# Designing a minibinder against the HigA antidote protein

The target is a HigA-family addiction module antidote protein from Pseudomonadota.

Target sequence: MNMQRTPSHPGGLIREVLLPELGLSVSALARHCGVSRNTMSKLINERADVTEDLAIRLSRALGSTPEFWLNMQARHNLHKLMQKRKETYEGIKRVEAA

Starting binder sequence: MNSEQDLIVMLLQKFADKAIKLKKKENPDLEDVKKLYKRLLALKKIFKEMAEDEDVDEEEVKKIMSMFNKLEKFLKKFIKRLEKKQ

Nothing here is measured in a lab: every structure is modelled, and every effect is judged by computation alone.

## Helix 2 and the binder's N-terminal end

What do Ile46Val and Asp53Glu, both in helix 2, do to the starting binder?

Prediction: The candidate outperforms the start in silico and becomes the running best. The smaller Val46 keeps target Leu13 and Met72 and exchanges Ser8 for Phe68, plausibly a better hydrophobic match. Glu53 still lies against target Arg75 but loses the salt bridge, while binder Lys45 gains a hydrogen bond to the backbone of target Thr6. Either mutation could be responsible, and both carry forward.

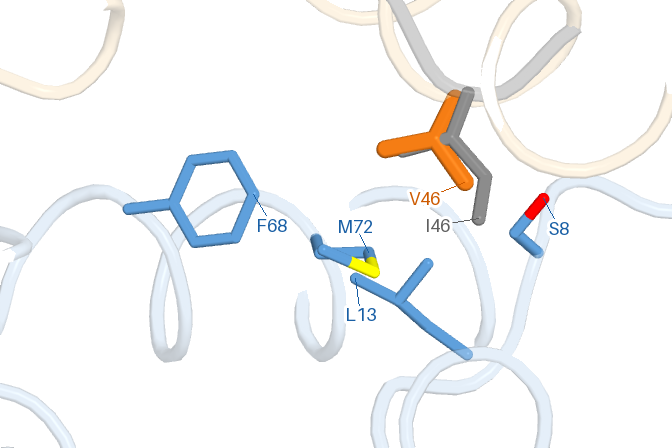
Ile46Val, with the old side chain gray, the new one orange, and target Ser8, Leu13, Phe68 and Met72 blue. Each close-up shows one of several predicted models, with close polar atoms joined by dashes; some don't hold up in repeat predictions, and the text doesn't count them.

How does Leu7Ala in helix 1 fare alongside Glu54Asp in the loop after helix 2?

Prediction: It underperforms the running best by a wide margin. Leu7 reaches target Leu18 and Trp69, and alanine loses both. The shorter Asp54 gives up a hydrogen bond to target Asn71 and a salt bridge to Arg75. Two patches lose contact at once, so this candidate cannot separate their contributions.

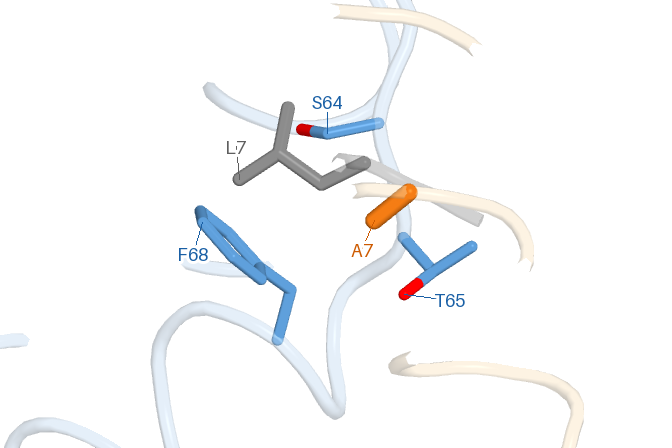
Leu7Ala near target Ser64, Thr65 and Phe68, with the old binder laid onto the new pose.

What about Ser3Leu in the N-terminal loop, with Lys45Gln in helix 2?

Prediction: The calculation disfavors the pair. Leu3 makes fuller contact with target Ser64 and Thr65, but Gln45 loses lysine's hydrogen bonds to target Ser8 and the Thr6 backbone. Binder Leu7 also slips off target Ser64 and Phe68. These losses seem to outweigh the added packing.

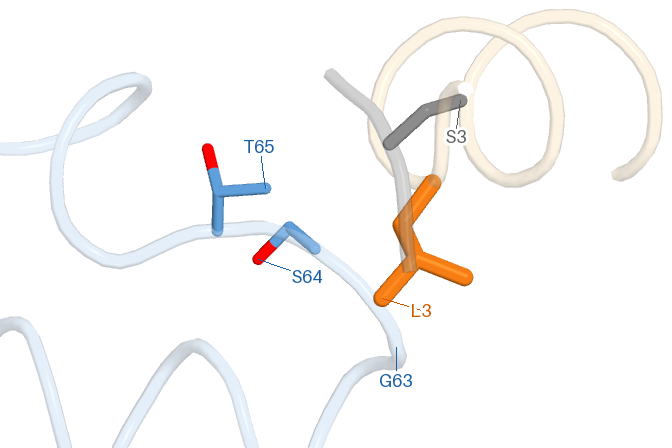
Ser3Leu beside target Gly63, Ser64 and Thr65.

## Along the faces of both helices

Suppose helix 1 takes Phe15Tyr and Lys18Asn while helix 2 takes Glu49Phe. What follows?

Prediction: The candidate is strongly disfavored. In the running best, Phe15 touches target Val17 and Glu21, Lys18 forms a salt bridge with that glutamate, and Glu49 hydrogen-bonds to target Ser8. Removing two charged partners may be costly, but the new binder cannot be placed reliably, so its contacts offer no explanation.

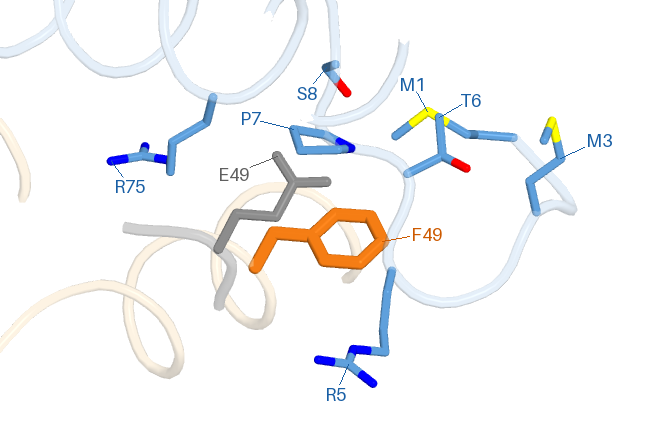
Glu49Phe with target residues including Thr6, Pro7, Ser8 and Arg75.

What happens when Arg39Tyr and Lys45Asn remove two positive charges from helix 2?

Prediction: This candidate falls far behind in silico. Tyr39 rests against target Glu16 and Pro20 but cannot reproduce arginine's salt bridge to Glu21. Asn45 hydrogen-bonds to target Arg5 in place of Thr6 and Ser8. Long, positive side chains may suit these sites better, although neither mutation is tested alone.

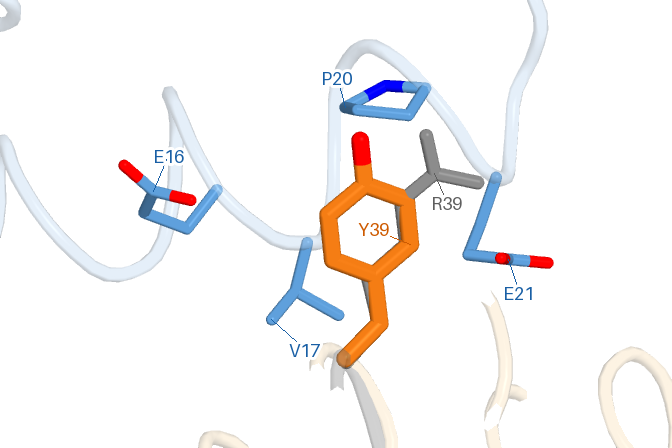
Arg39Tyr among target Glu16, Val17, Pro20 and Glu21.

How does the calculation treat Lys18Val in helix 1 plus Leu43Met in helix 2?

Prediction: It disfavors them heavily. Met43 gains firmer contact with target Val17, while binder Phe15 loses its contact there. Val18, short and nonpolar, has no lasting partner, whereas lysine engages both the charge and the backbone of target Glu21. That lost polar link is a likely cost.

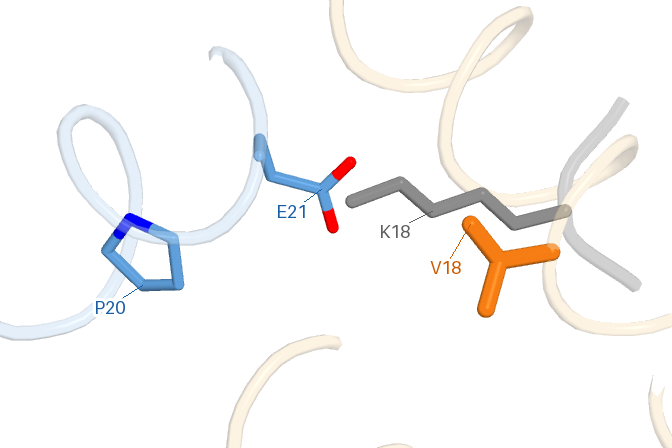
Lys18Val opposite target Pro20 and Glu21.

## The first turns of helix 1 and beyond

Where do Glu4Asp and Leu11Ile in helix 1 lead when combined with Glu49Arg?

Prediction: The trio greatly underperforms in silico. Asp4 adds hydrogen bonds to target Thr65, and Ile11 reaches target Leu22 as well as Leu18. Arg49, however, abandons the hydrogen bonds to target Ser8 and brings its positive charge close to target Arg75. Lost bonding and repulsion together make this charge reversal the main suspect.

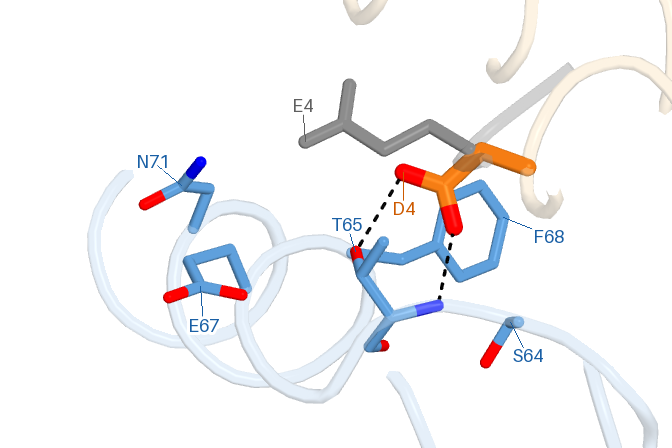
Glu4Asp with target Ser64, Thr65, Glu67, Phe68 and Asn71.

What if two charged positions turn hydrophobic, through Glu4Leu and Lys45Ile?

Prediction: The running best is favored by a large margin. Leu4 retains target Phe68 but loses Thr65. The Ile45 side chain cannot hydrogen-bond to target Thr6 or Ser8, and binder Glu49 loses its packing against that serine too. This polar target loop appears to prefer polar partners.

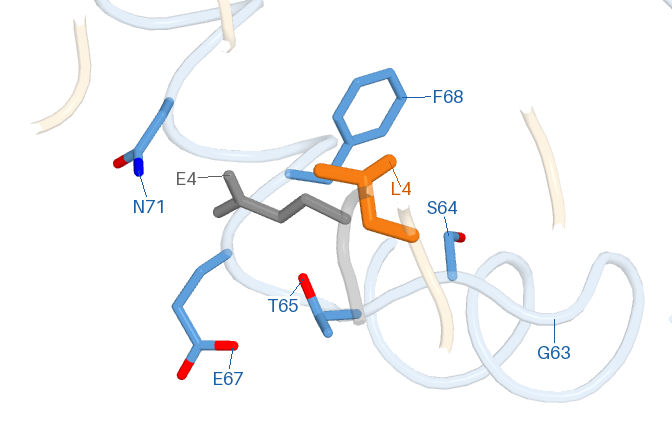
Glu4Leu near target residues including Thr65, Phe68 and Asn71.

And if Lys45Ile comes with Glu4Tyr and Leu11Val?

Prediction: The candidate underperforms the running best, though less severely than the previous one. Tyr4 likewise keeps only target Phe68, the smaller Val11 merely grazes target Leu18, and the hydrogen bonds from binder position 45 vanish again. Their recurring loss points toward Lys45, without isolating it.

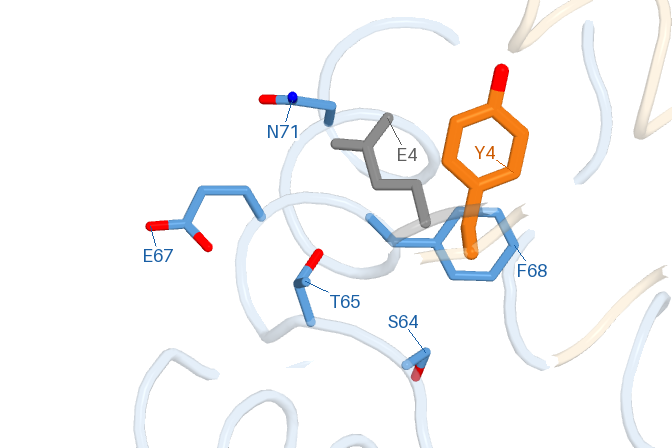
Glu4Tyr alongside target Ser64, Thr65, Glu67, Phe68 and Asn71.

What comes of pairing Leu7Gln with Glu54Met?

Prediction: The calculation strongly disfavors this pairing. Gln7 hydrogen-bonds to the backbone of target Ser64 but loses Leu18 and Trp69. Met54 only brushes target Arg75, without glutamate's polar bonds. As with alanine, position 7 withdraws from hydrophobic partners, and a new hydrogen bond apparently cannot make up for the combined losses.

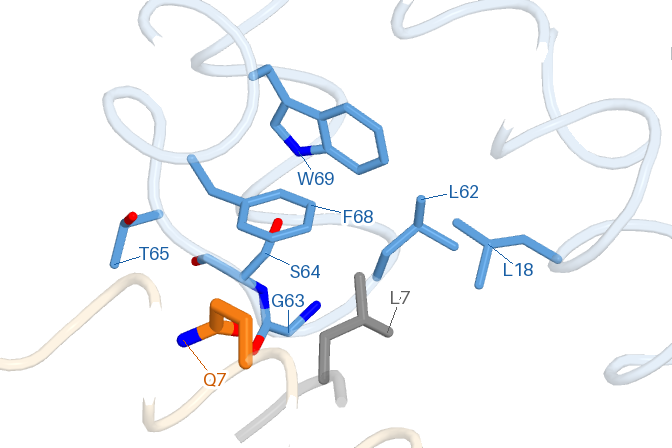
Leu7Gln among target residues including Leu18, Ser64, Phe68 and Trp69.

How do two ring-bearing replacements in helix 1, Leu7Phe and Lys18His, compare?

Prediction: They outperform in silico, and both enter the running best. Phe7 retains target Ser64, Phe68 and Trp69 and, though it leaves Leu18, extends to Leu62 and Gly63. The larger ring probably fills this mostly hydrophobic patch more fully. His18 gives up the salt bridge but, unlike valine, still hydrogen-bonds to target Glu21.

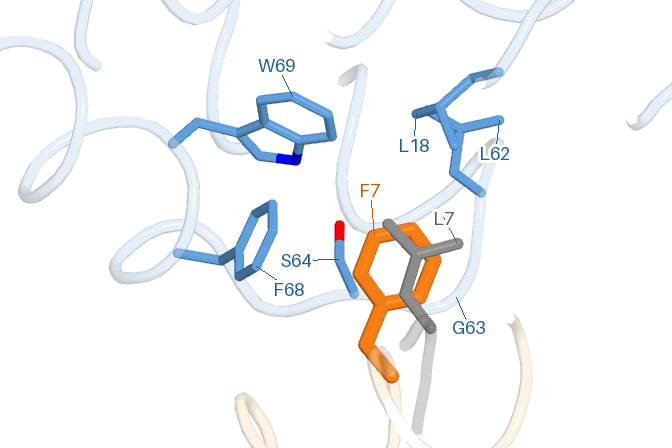
Leu7Phe with target Leu18, Leu62, Gly63, Ser64, Phe68 and Trp69.

From this running best, what is the effect of Lys14Arg and His18Leu in helix 1?

Prediction: The pair is disfavored. Arg14 preserves the contact with target Leu22 and adds a hydrogen bond to the Glu21 backbone, but binder Leu18 loses histidine's bond to that glutamate. Together with the valine result, this suggests that position 18 benefits from a hydrogen-bond donor that can reach target Glu21.

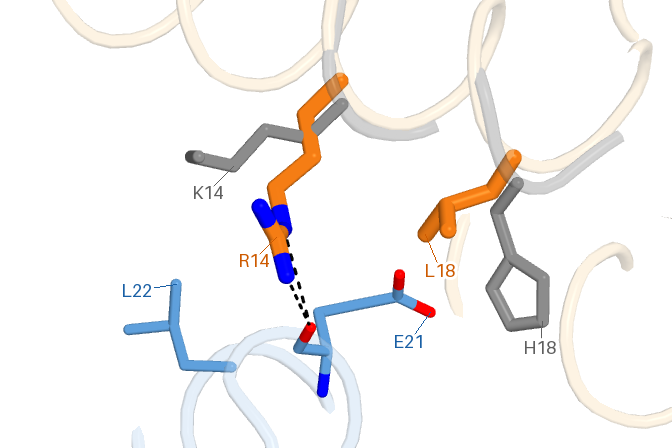
Lys14Arg and His18Leu beside target Glu21 and Leu22.

What do you expect from binder mutations Glu4Pro and Lys21Glu in helix 1, with Ala42Val in helix 2?

Prediction: The calculation favors this candidate, making it the running best. Pro4 sheds glutamate's hydrogen bonds but stays against target Phe68, and proline is often tolerated at the start of a helix. Val42 settles against target Val17, which alanine scarcely reaches. Binder position 21 has no lasting target contact before or after.

Elsewhere, binder Phe7 gains target Leu18, binder Met1 meets target Pro66, and binder Asn2 hydrogen-bonds to the backbone of target Ser64. Improved packing may explain the gain, but no single mutation can claim it.

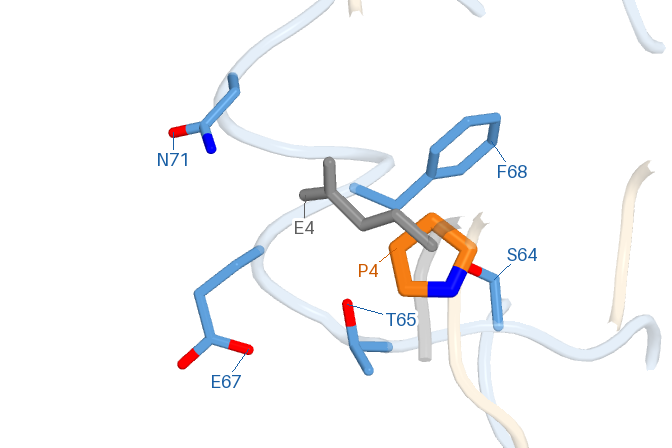
Glu4Pro near target Ser64, Thr65, Glu67, Phe68 and Asn71.

## The loops and neighboring helix positions

How does the design respond to Leu11Val and the charge reversal Glu54Lys?

Prediction: It performs about the same, so the running best stays. Val11 still touches target Leu18, while Lys54 loses the bonds to target Asn71 and Arg75. Those bonds therefore look dispensable here, which suggests that position 7 drives the earlier losses with Leu7Ala and Leu7Gln.

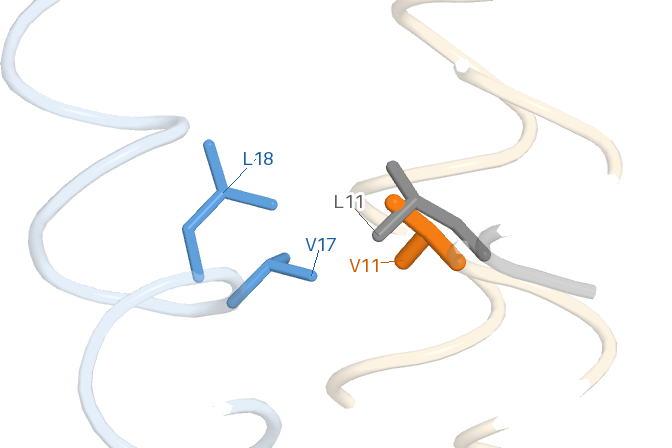
Leu11Val next to target Val17 and Leu18.

What about Met1Leu at the binder's N-terminus, together with Lys14Ile?

Prediction: The calculation has no clear preference, and neither mutation is kept. Methionine's contacts with target Ser59, Thr65 and Pro66 give way to a glancing touch on Ser64, and Ile14 largely releases target Leu22. The original contacts seem to contribute little.

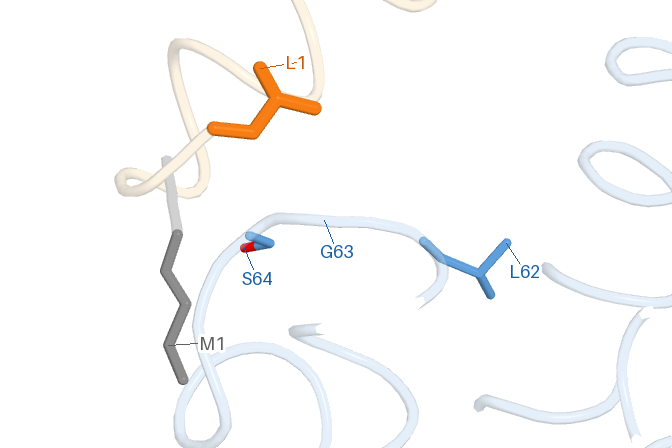
Met1Leu near target Leu62, Gly63 and Ser64, with the old binder superimposed on the new pose.

Where do Leu36His and Glu49Ala, both in helix 2, leave the design?

Prediction: It underperforms in silico. His36 turns a faint contact with target Glu21 into a hydrogen bond. Ala49, however, loses target Pro7 and the hydrogen bonds to Ser8, and binder Lys45 also loses its bond to that serine. Glu49 may thus help organize a small polar network.

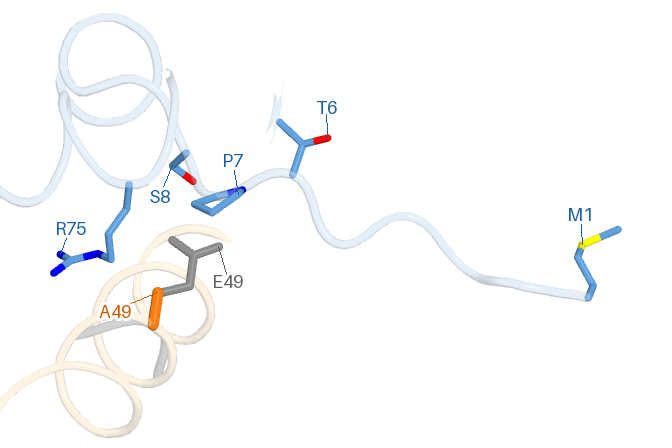
Glu49Ala with target Met1, Thr6, Pro7, Ser8 and Arg75.

What if Met1Arg and Glu54Lys put positive charges in two binder loops?

Prediction: The candidate comes out roughly level and is not carried forward. Neither new side chain keeps a steady hold on the target, and binder Asn2 loses its hydrogen bond to target Ser64. Once again, these loop contacts appear optional.

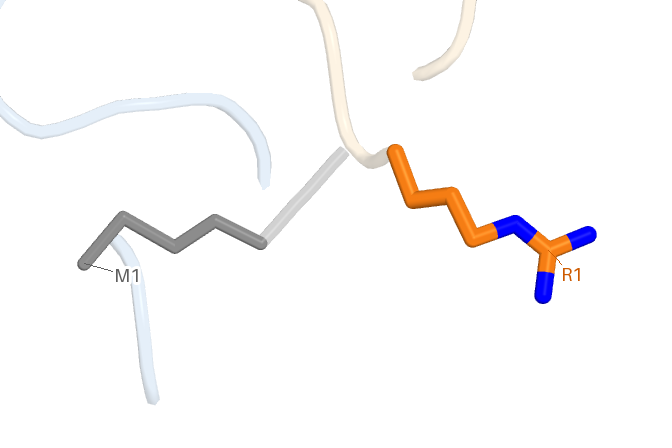
Met1Arg, with the old binder overlaid on the new pose and no target residue close enough to draw.

How do Leu11Gln and Phe15Ile in helix 1 fare?

Prediction: They are about on a par with the running best, which stands. Gln11 maintains contact with target Leu18 despite its polar tip. Ile15 keeps target Glu21 but loses Val17, which binder Arg39 now touches, perhaps compensating.

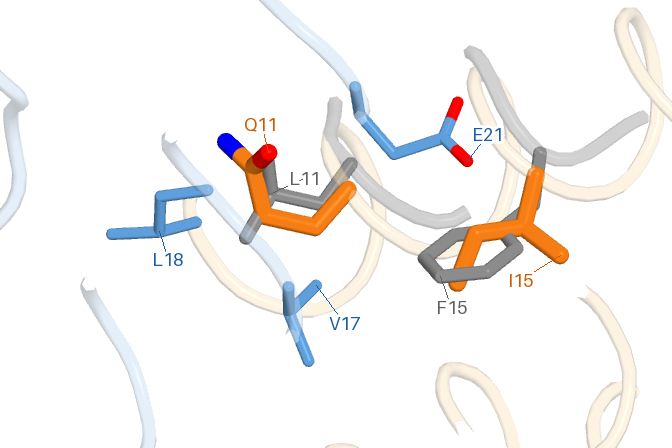
Phe15Ile and Leu11Gln beside target Val17, Leu18 and Glu21.

What results from combining Met1Gln, Glu53Asp and Glu54Gln?

Prediction: The computed outcome is essentially unchanged, and the running best remains. Gln1 hydrogen-bonds to target Ser59 but leaves Thr65 and Pro66. Asp53 recovers its salt bridge to target Arg75 as Gln54 loses one, so the exchanges may cancel or simply matter little.

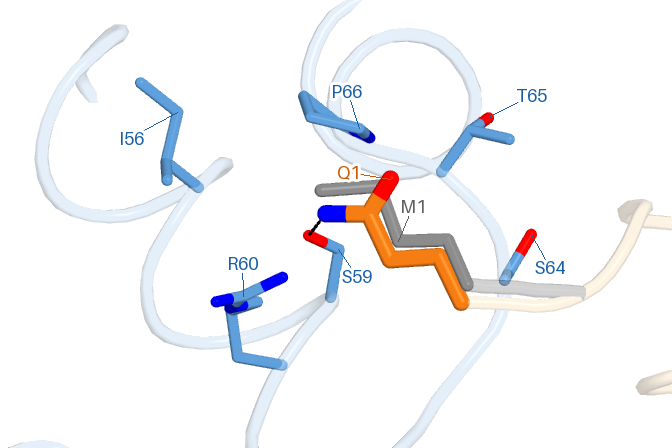
Met1Gln among target residues including Ser59, Thr65 and Pro66.

## The whole interface

The overall best carries Glu4Pro, Leu7Phe, Lys18His, Lys21Glu, Ala42Val, Ile46Val and Asp53Glu. It far outperforms the starting binder in silico, and its interface is predicted with confidence.

Final binder sequence: MNSPQDFIVMLLQKFADHAIELKKKENPDLEDVKKLYKRLLVLKKVFKEMAEEEDVDEEEVKKIMSMFNKLEKFLKKFIKRLEKKQ

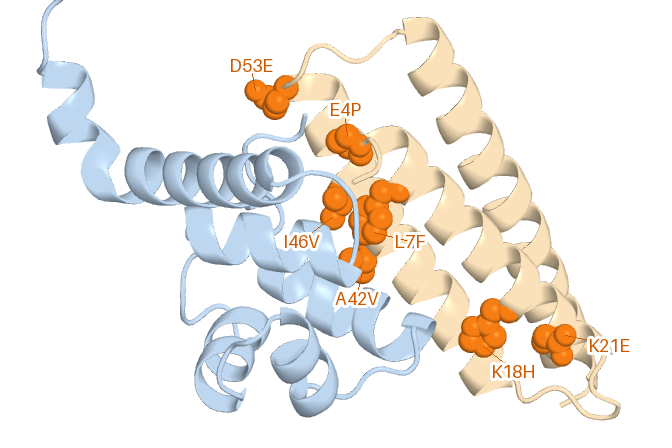
The final complex, with the target pale blue, the binder pale orange, and side chains that differ from the start as orange spheres.

What, then, does this target want? Because the mutations come in groups, each preference is an inference. The predictions favor a large hydrophobic residue at binder position 7, with phenylalanine set against target Leu18, Leu62, Phe68 and Trp69. Compact nonpolar residues support it in the favored candidates: Pro4 against target Phe68, Val42 against target Val17, and Val46 against target Leu13, Phe68 and Met72.

Around this core, the predictions favor two polar anchors. Binder His18 and Arg39 offer a hydrogen bond and a positive charge to target Glu21, while binder Lys45 and Glu49 hold the target loop from Thr6 to Ser8. Binder positions 1, 11, 14, 15, 53 and 54 appear more tolerant.

The changes to avoid, by these predictions, are a small or polar residue at binder position 7, an aliphatic one at 18, and the loss of the charged side chains at 39, 45 or 49, particularly a reversal at 49 that places positive charge beside target Arg75.